A phenylalanine near the C-terminus stands out in this site on the TIGR04282 family arsenosugar biosynthesis glycosyltransferase from Cognataquiflexum. The starting nanobody gathers several side chains around its ring, while CDR1 and CDR2 follow a neighboring helix and CDR3 reaches an arginine-bearing loop. All structures and binding effects described here are computed, and none has been measured.

Target sequence: MRNENALIVFQKNAVLGKVKSRLAATIGEKKALEIYQSLLLHTYRQIEKLENVDISIFYSDFIEENSFGQFKPDFEEVQLGVDLGERMSNAFLSLFQKGYKRIIIIGTDCPEIRTADIKDAFQALEKKEVCIGPALDGGYYLLGMCQFYGALFQNIPWSSSEVSKRTLEILNRDQISYELMKTLRDIDTEEDLIAIFPK

Starting nanobody: DVQLVESGGGLVQPGGSLRLSCAASGDISSFEYLGWYRQAPGKQRELVATILLAGAGLYADSVKGRFTISRDNAKNTVYLQMNSLRPEDTAVYYCNAYLADDESDDITYWGQGTLVTVSS

Folding the sequences together gives this model.
Amino acid sequence: MRNENALIVFQKNAVLGKVKSRLAATIGEKKALEIYQSLLLHTYRQIEKLENVDISIFYSDFIEENSFGQFKPDFEEVQLGVDLGERMSNAFLSLFQKGYKRIIIIGTDCPEIRTADIKDAFQALEKKEVCIGPALDGGYYLLGMCQFYGALFQNIPWSSSEVSKRTLEILNRDQISYELMKTLRDIDTEEDLIAIFPK
Amino acid sequence: DVQLVESGGGLVQPGGSLRLSCAASGDISSFEYLGWYRQAPGKQRELVATILLAGAGLYADSVKGRFTISRDNAKNTVYLQMNSLRPEDTAVYYCNAYLADDESDDITYWGQGTLVTVSS
């Protein structure tokens, strides 16, 4: 029996020279790949503890045979679309068409995300139509919906600090109820990495 | 509960080398990162090196190219290879381990420290 809750994990294929390009410019491509793989492993260790949630990994380019440590996703897919908005829109729509009631998408760049944050987001979707986990850089690390709202993926400046703000503007415009989850840090630069270590 | 015990410190001449070891009482493969910090007399404690889950080593600018962090999960041990030592590397070196909790009550473990003195 399929669960009512689904988690979408959007990740890039872990290919040398193809991940964390801003980090790679300061620390080199090999180290940037190892950092990305560490972020992936963190995400997997947190989501493997979720109960009663179907987990789908959506790879950027191809399904890869990976070691997930102890983690086993329920499904593996490839992202479809010409840009991030279309890719996320297609992923949400696909899972709503399968009958899931509450769907959350996360990335893999957030070392601060915890199992409890995702549990809280699913709980928020029992009372609100959308939930958003804002990232410090102006994006979001988490977006959830209890029904498909395609407008949330249109006219969004995906590579900017305005993504979360614009998403909230659409929600207010369309009178869609939402809950803001706590703000967390995504890793994009060397400064982001330094910020997560003690002192 | 995890205990961290450093060893390998001592007196060394400038240009010399030392290898620090940090033995953990438990499985280190579960920690998000493992690291070395140091504190010189009258100074604030500073990060020296850290190693992440997938093996990436990150270093303070003052030690890049001279120090190498590594770990041996089978022995539950973290190492700091220190080459081309300078008098300014003189400090107490502390091992550190960070455990990410599933409810954001993360735990940081510290060793007691090992003294490194770089002097003629």

Numbering is sequential along each chain and follows no antibody scheme.

The first variant changes Glu32 to Ser in CDR1. The glutamate lies against target His42, hydrogen-bonds to it and forms a salt bridge with target Arg45. Computed binding goes down sharply, and no reliable pose emerges. Serine probably lacks both the reach and the charge to engage this basic patch.

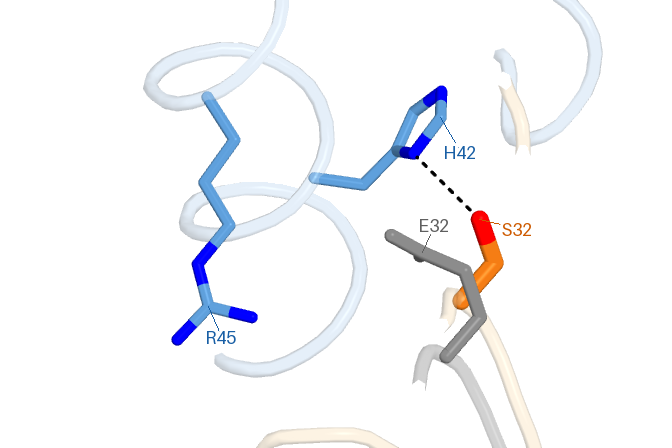
Glu32 to Ser, with the old side chain in gray, the new one in orange, and target His42 and Arg45 in blue. In every panel, a dashed line is a polar contact in that particular model; a bond that most other predictions lack is treated as absent in the text.

Again from the starting design, a variant combines Leu52 to Asn in CDR2 with Asp101 to Ser in CDR3. The leucine touches target Ser38 and Phe197, and the aspartate's backbone hydrogen-bonds to target Arg114. Predicted affinity is far lower, and the nanobody cannot be placed with confidence. A polar amide beside the phenylalanine ring is a plausible cause, though neither substitution is tested alone.

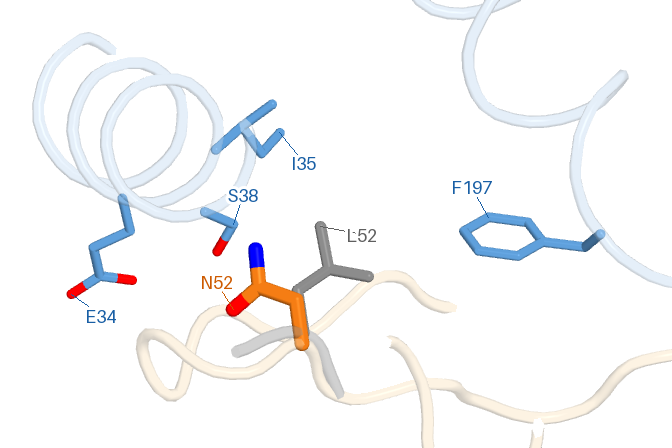
Leu52 to Asn, laid onto the earlier design's pose, with target Glu34, Ile35, Ser38 and Phe197.

Asp102 to Ala alters a CDR3 residue that rests against target Lys49 and shares a backbone hydrogen bond with target Ala116. The substitution is predicted to improve binding and enters the working design. Ala102 pairs with the backbone of both target Thr115 and Ala116, binder Glu103 gains a salt bridge to target Lys119, and binder Thr108 meets target Pro198. The loop seems to settle better without the aspartate.

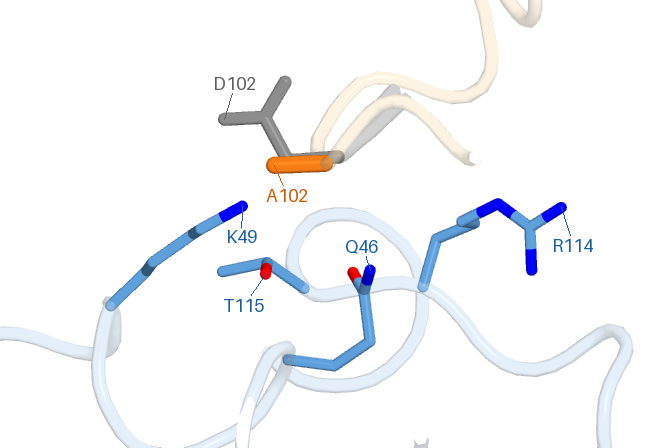
Asp102 to Ala beside target Gln46, Lys49, Arg114 and Thr115.

Also in CDR3, Ala100 to Asn comes with Ser104 to Lys. The alanine only grazes target His42, Gln46 and Arg114, and the serine sits loosely by target Arg114, Asp117 and Lys182. This variant is expected to be a much weaker binder. Neither new side chain makes a firm contact, and the backbone bonds from binder Asp101 to target Arg114 and binder Ala102 to target Thr115 disappear. Crowding by the asparagine or repulsion between the lysine and Arg114 could be displacing the loop.

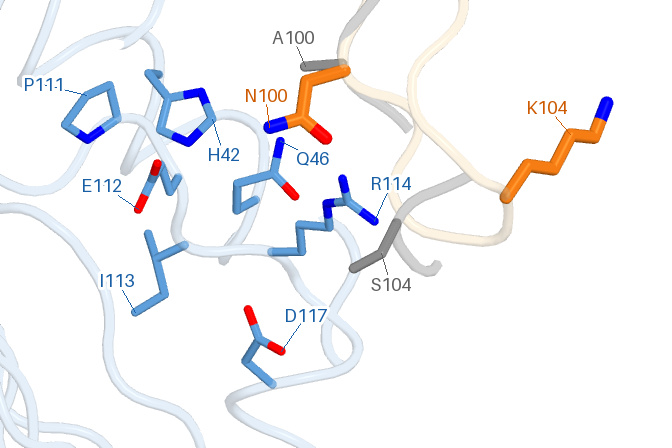
Ala100 to Asn and Ser104 to Lys, with target His42, Gln46, Pro111, Arg114 and Asp117.

The next variant pairs Gly57 to Gln in CDR2 with Ser104 to Gln. The glycine's backbone hydrogen-bonds to target Lys31, while the serine only skims the surface around target Arg114. Computed binding goes down. Gln57 keeps the backbone bond, and Gln104 touches target Arg114 and Ala116 and hydrogen-bonds to Asp117 and Lys182. Losses elsewhere, including the salt bridge from binder Lys64 to target Glu190, may outweigh those gains.

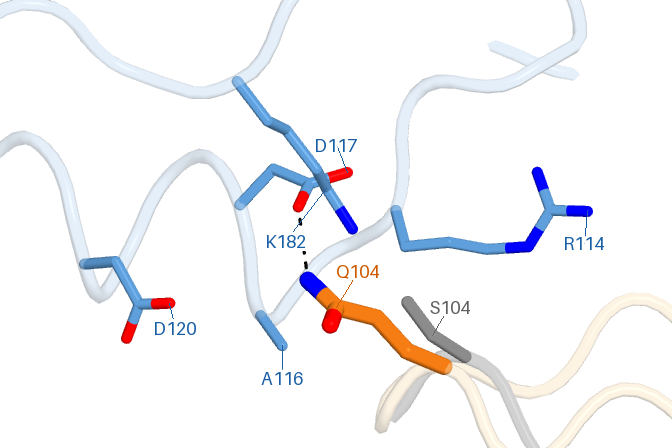
Ser104 to Gln among target Arg114, Ala116, Asp117, Asp120 and Lys182.

Gly57 to Lys and Ala102 to Thr both replace residues that bond through their backbones, to target Lys31 and to target Thr115 and Ala116 respectively. Together they are predicted to impair binding. Those bonds survive, and Thr102 adds contact with target Lys49 and Thr115, but CDR1 loosens against target His42 and Arg45. Since this variant and the previous one both replace Gly57, glycine's small size or flexibility may matter there.

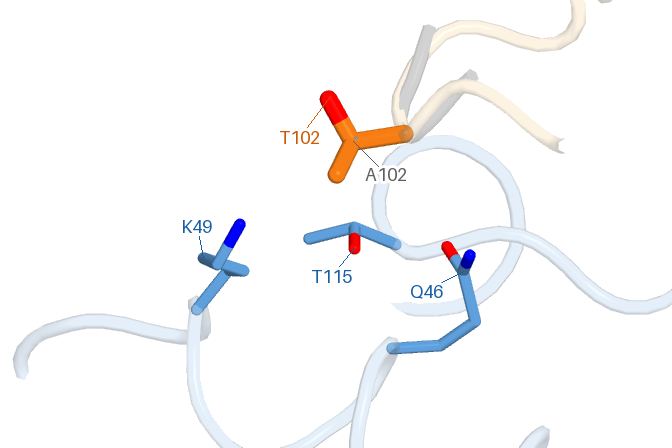
Ala102 to Thr beside target Gln46, Lys49 and Thr115.

Ser30 to Ile in CDR1 is tried with Leu52 to Val. The serine's backbone bonds to target Arg45, and the leucine lies against target Ser38 and Phe197. Predicted affinity is higher, and both substitutions join Ala102 in the working design. Ile30 keeps the backbone bond, while Val52 adds target Ile35 to the leucine's contacts. Nearby, binder Ala56 gains contact with target Lys31 and a backbone bond to target Glu34, although a few contacts elsewhere lapse. The compact valine may let CDR2 sit closer to the helix, but the credit belongs to the pair.

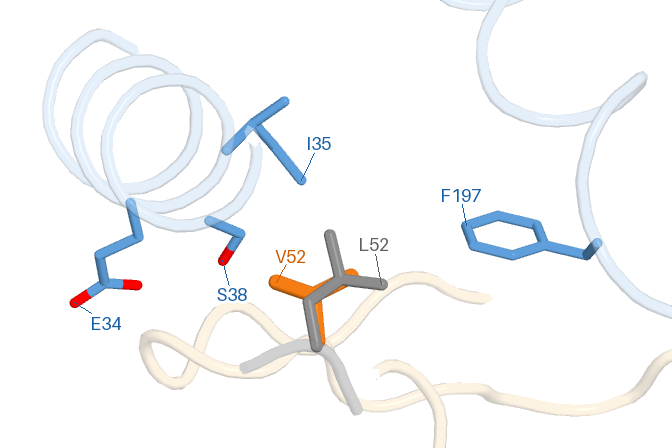
Leu52 to Val among target Glu34, Ile35, Ser38 and Phe197.

Val52 to Thr swaps a methyl for a hydroxyl on the side chain that now touches target Ile35, Ser38 and Phe197. The result is expected to be a weaker binder. Threonine hydrogen-bonds to Ser38 but gives up the nonpolar contacts, and binder Ala56 loses its recent gains. Because the two side chains are so alike in shape, this suggests that the spot rewards hydrophobic surface over an added hydrogen bond.

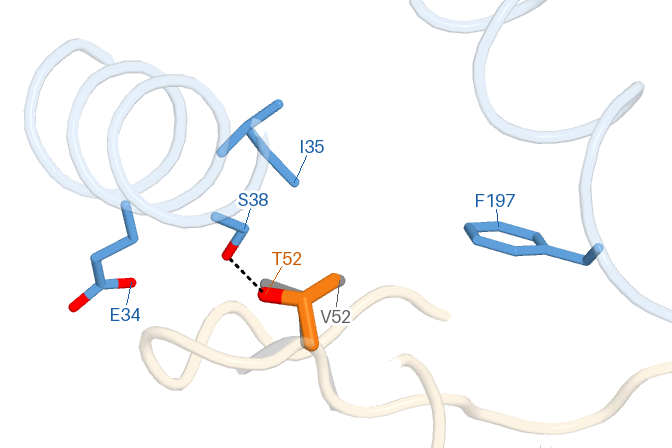
Val52 to Thr among target Glu34, Ile35, Ser38 and Phe197.

Another variant carries Tyr59 to Phe in CDR2 and Ser104 to Ile. Both original residues are peripheral, the tyrosine brushing target Lys31 and the serine target Arg114 and Lys182. Computed binding falls. Phe59 stays marginal, Ile104 finds no lasting partner, and CDR3 loses its backbone pairing with target Thr115 and Ala116 and its salt bridge to Lys119. The location of these losses points toward the isoleucine, a hydrophobic residue in polar surroundings, without clearing Phe59.

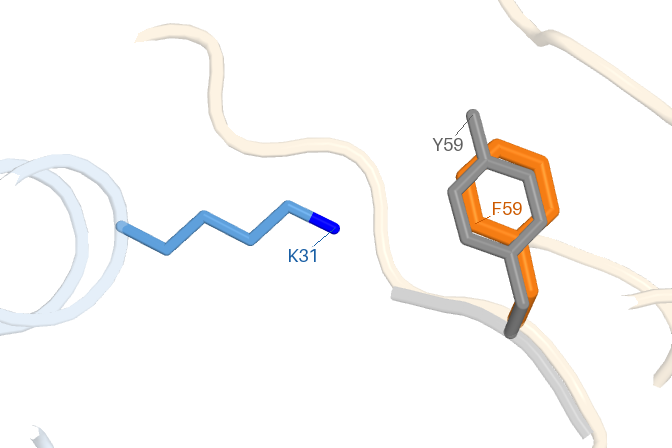
Tyr59 to Phe near target Lys31.

Gly57 to Pro is combined with Tyr98 to Glu in CDR3. The glycine bonds to target Lys31, and the tyrosine hydrogen-bonds to target Arg114 while leaning on target Pro198. Predicted affinity drops steeply, leaving no dependable pose to inspect. Either change could be responsible, since proline constrains the backbone and removes its amide hydrogen, and glutamate puts a charge where an aromatic ring lay.

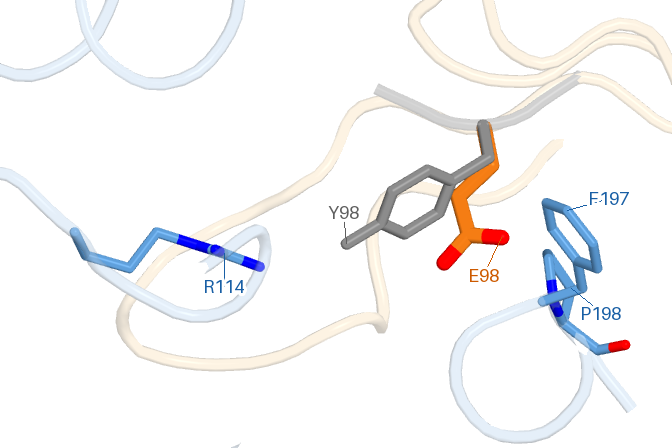
Tyr98 to Glu, laid onto the earlier design's pose, with target Arg114, Phe197 and Pro198.

Tyr98 to Gln changes only the residue spanning target Arg114 and Pro198. It is predicted to impair binding. Glutamine still touches Pro198 but makes no bond to Arg114, and binder Asn96 and Trp110 lose contact with target Pro198 and Lys199 respectively. The rigid ring probably both positions the hydroxyl and supports the packing around the target's tail.

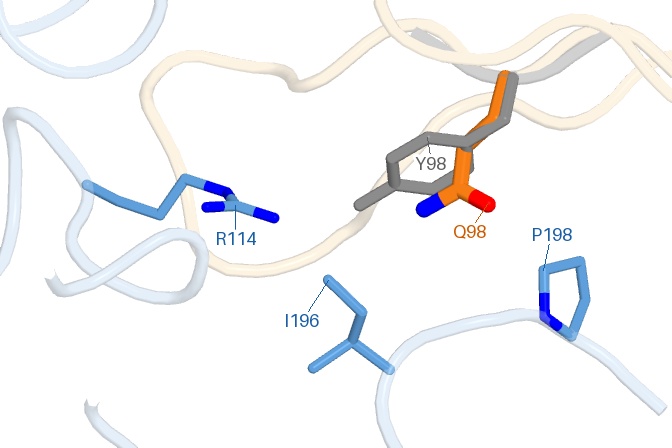
Tyr98 to Gln with target Arg114, Ile196 and Pro198.

Thr50 to Ile, at a CDR2 position against target Phe197, is paired with Ser104 to Glu, at the fringe of target Arg114 and Lys182. Computed binding is essentially unchanged, and neither is kept. Ile50 maintains the ring contact. Glu104 forms a salt bridge with Lys182, but it also approaches the like-charged target Asp117, and binder Glu103 loses its bridge to target Lys119, so the effects may cancel.

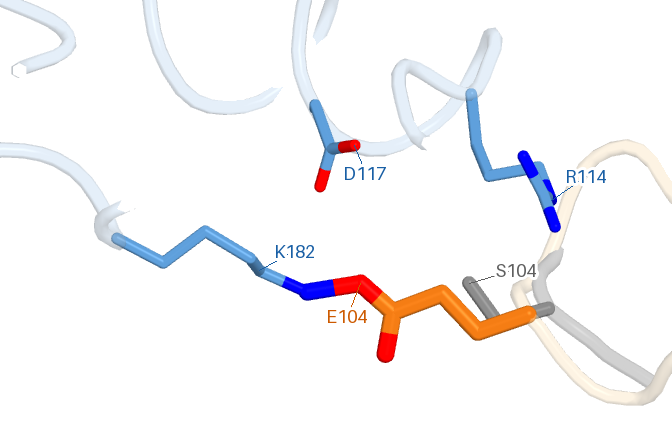
Ser104 to Glu near target Arg114, Asp117 and Lys182.

Ala102 to Ser adds a hydroxyl to the residue paired with the backbone of target Thr115 and Ala116. Predicted affinity stays about level, so alanine remains. Serine preserves the pairing and touches target Lys49, consistent with a position that works mainly through its backbone.

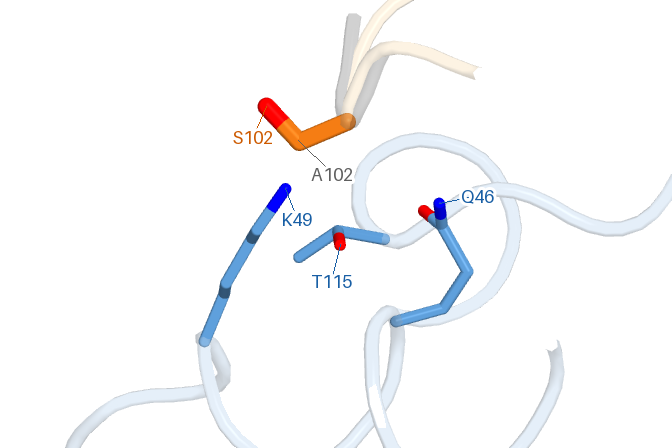
Ala102 to Ser beside target Gln46, Lys49 and Thr115.

Val52 to Pro returns to the CDR2 residue nestled among target Ile35, Ser38 and Phe197. This variant is expected to be a far weaker binder, and it yields no trustworthy pose. Proline is nonpolar and close to valine in size, so the likely problem is that its ring distorts the backbone leading into the loop.

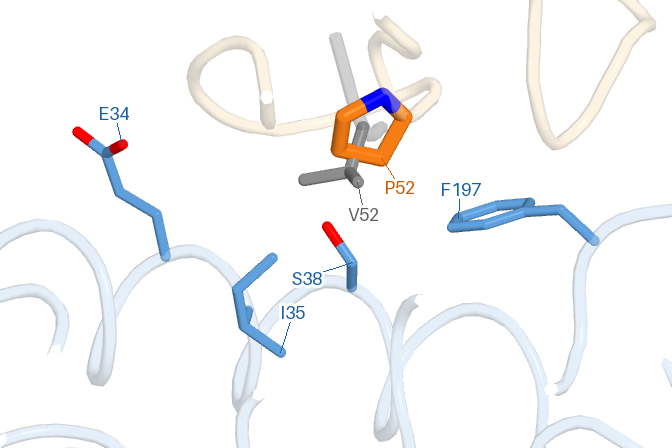
Val52 to Pro with target Glu34, Ile35, Ser38 and Phe197.

Leu58 to Met replaces another CDR2 side chain resting on target Phe197. Computed binding goes down. Methionine retains that contact and also reaches target Ile27, Glu190 and Leu193, so the contacts do not explain the result. The cost of ordering a more flexible chain is one possibility.

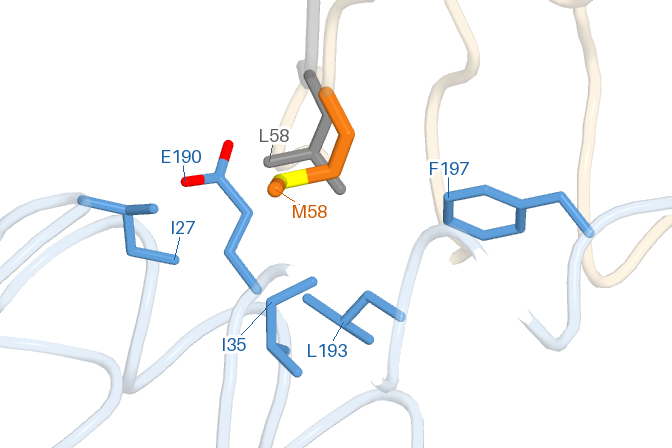
Leu58 to Met among target Ile27, Ile35, Glu190, Leu193 and Phe197.

Leu53 to Ile in CDR2 comes with Ala100 to Pro. The leucine touches target Leu41 and bonds through its backbone to target Ser38, while the alanine lightly meets target His42, Gln46 and Arg114. The pair is predicted to leave binding much as it is, and is not adopted. Ile53 contacts Ser38 and Leu41 without the backbone bond, Pro100 lies against His42, and binder Glu32 regains a salt bridge to target Arg45. The trade appears roughly even.

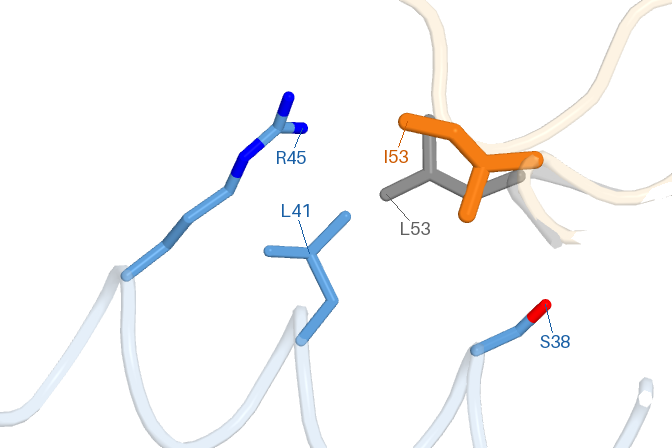
Leu53 to Ile beside target Ser38, Leu41 and Arg45.

Ala102 to Glu puts an acid back at the position bonded to target Thr115 and Ala116. Predicted affinity hardly moves, and the working design keeps alanine. The backbone pairing holds and glutamate touches target Lys49 and Thr115, while CDR3 gains hydrogen bonds but loses its salt bridge to target Lys119. Negative charge alone is therefore unlikely to explain why the original aspartate fares worse; holding a carboxylate so near the backbone may be its drawback.

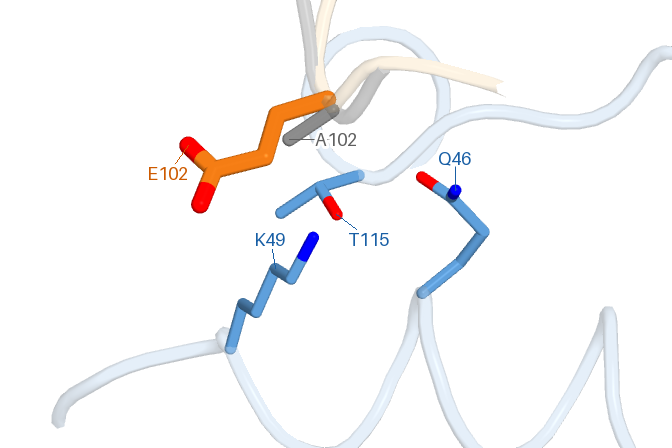
Ala102 to Glu beside target Gln46, Lys49 and Thr115.

Ser104 to Glu is also tried alone, replacing the serine's faint contact with target Arg114 and Lys182. Computed binding is about the same, and serine stays. Glutamate lies along Arg114 and bridges to Lys182, a gain probably offset by repulsion from target Asp117. This also implies that the earlier Thr50 to Ile is close to neutral.

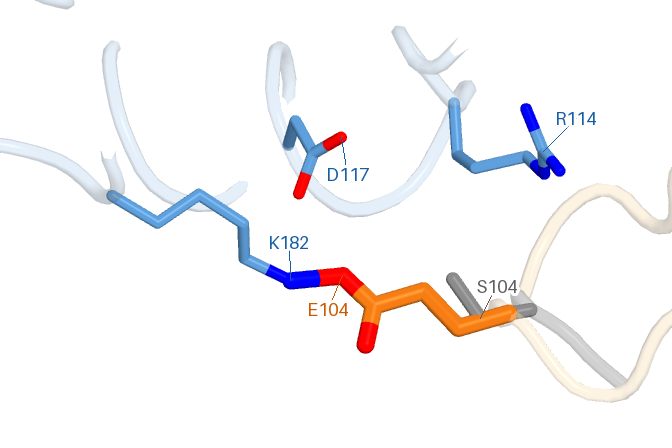
Ser104 to Glu with target Arg114, Asp117 and Lys182.

The best design overall carries Ser30 to Ile, Leu52 to Val and Asp102 to Ala. Its predicted affinity is far higher than that of the starting nanobody, and its interface is modelled with confidence.

Final nanobody: DVQLVESGGGLVQPGGSLRLSCAASGDISIFEYLGWYRQAPGKQRELVATIVLAGAGLYADSVKGRFTISRDNAKNTVYLQMNSLRPEDTAVYYCNAYLADAESDDITYWGQGTLVTVSS

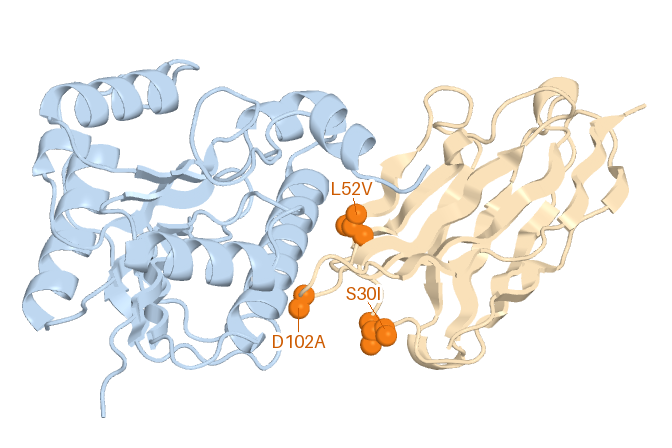
The whole final complex, with the target in pale blue, the binder in pale orange and the side chains that differ from the start as orange spheres.

The predictions favor a binder that surrounds target Phe197 with nonpolar surface, supplied here by Tyr33, Leu47, Thr50, Val52 and Leu58, while binder Tyr37, Asn96 and Tyr98 hold target Pro198. Binder position 52 does best with a compact hydrophobic side chain, although valine's gain is seen only alongside Ile30. Polar residues and proline are disfavored there, and position 58 prefers leucine to methionine. Toward target His42 and Arg114, the predictions favor keeping binder Glu32 and Tyr98 respectively.

Backbone hydrogen bonds carry much of the remaining interface, from CDR2 to target Lys31, Glu34 and Ser38, and from CDR3 to target Arg114 through Ala116. Binder position 102 accepts alanine, serine or glutamate in preference to aspartate. Gly57 is safest left alone, since every variant replacing it has lower predicted affinity, though always with a second substitution present. The same caveat applies to avoiding lysine, glutamine and isoleucine at position 104, where serine and glutamate do about equally well. Extra contacts at the rim do not by themselves raise computed binding, and the predictions favor changes that leave the packing around target Phe197 and the CDR3 backbone pairing intact.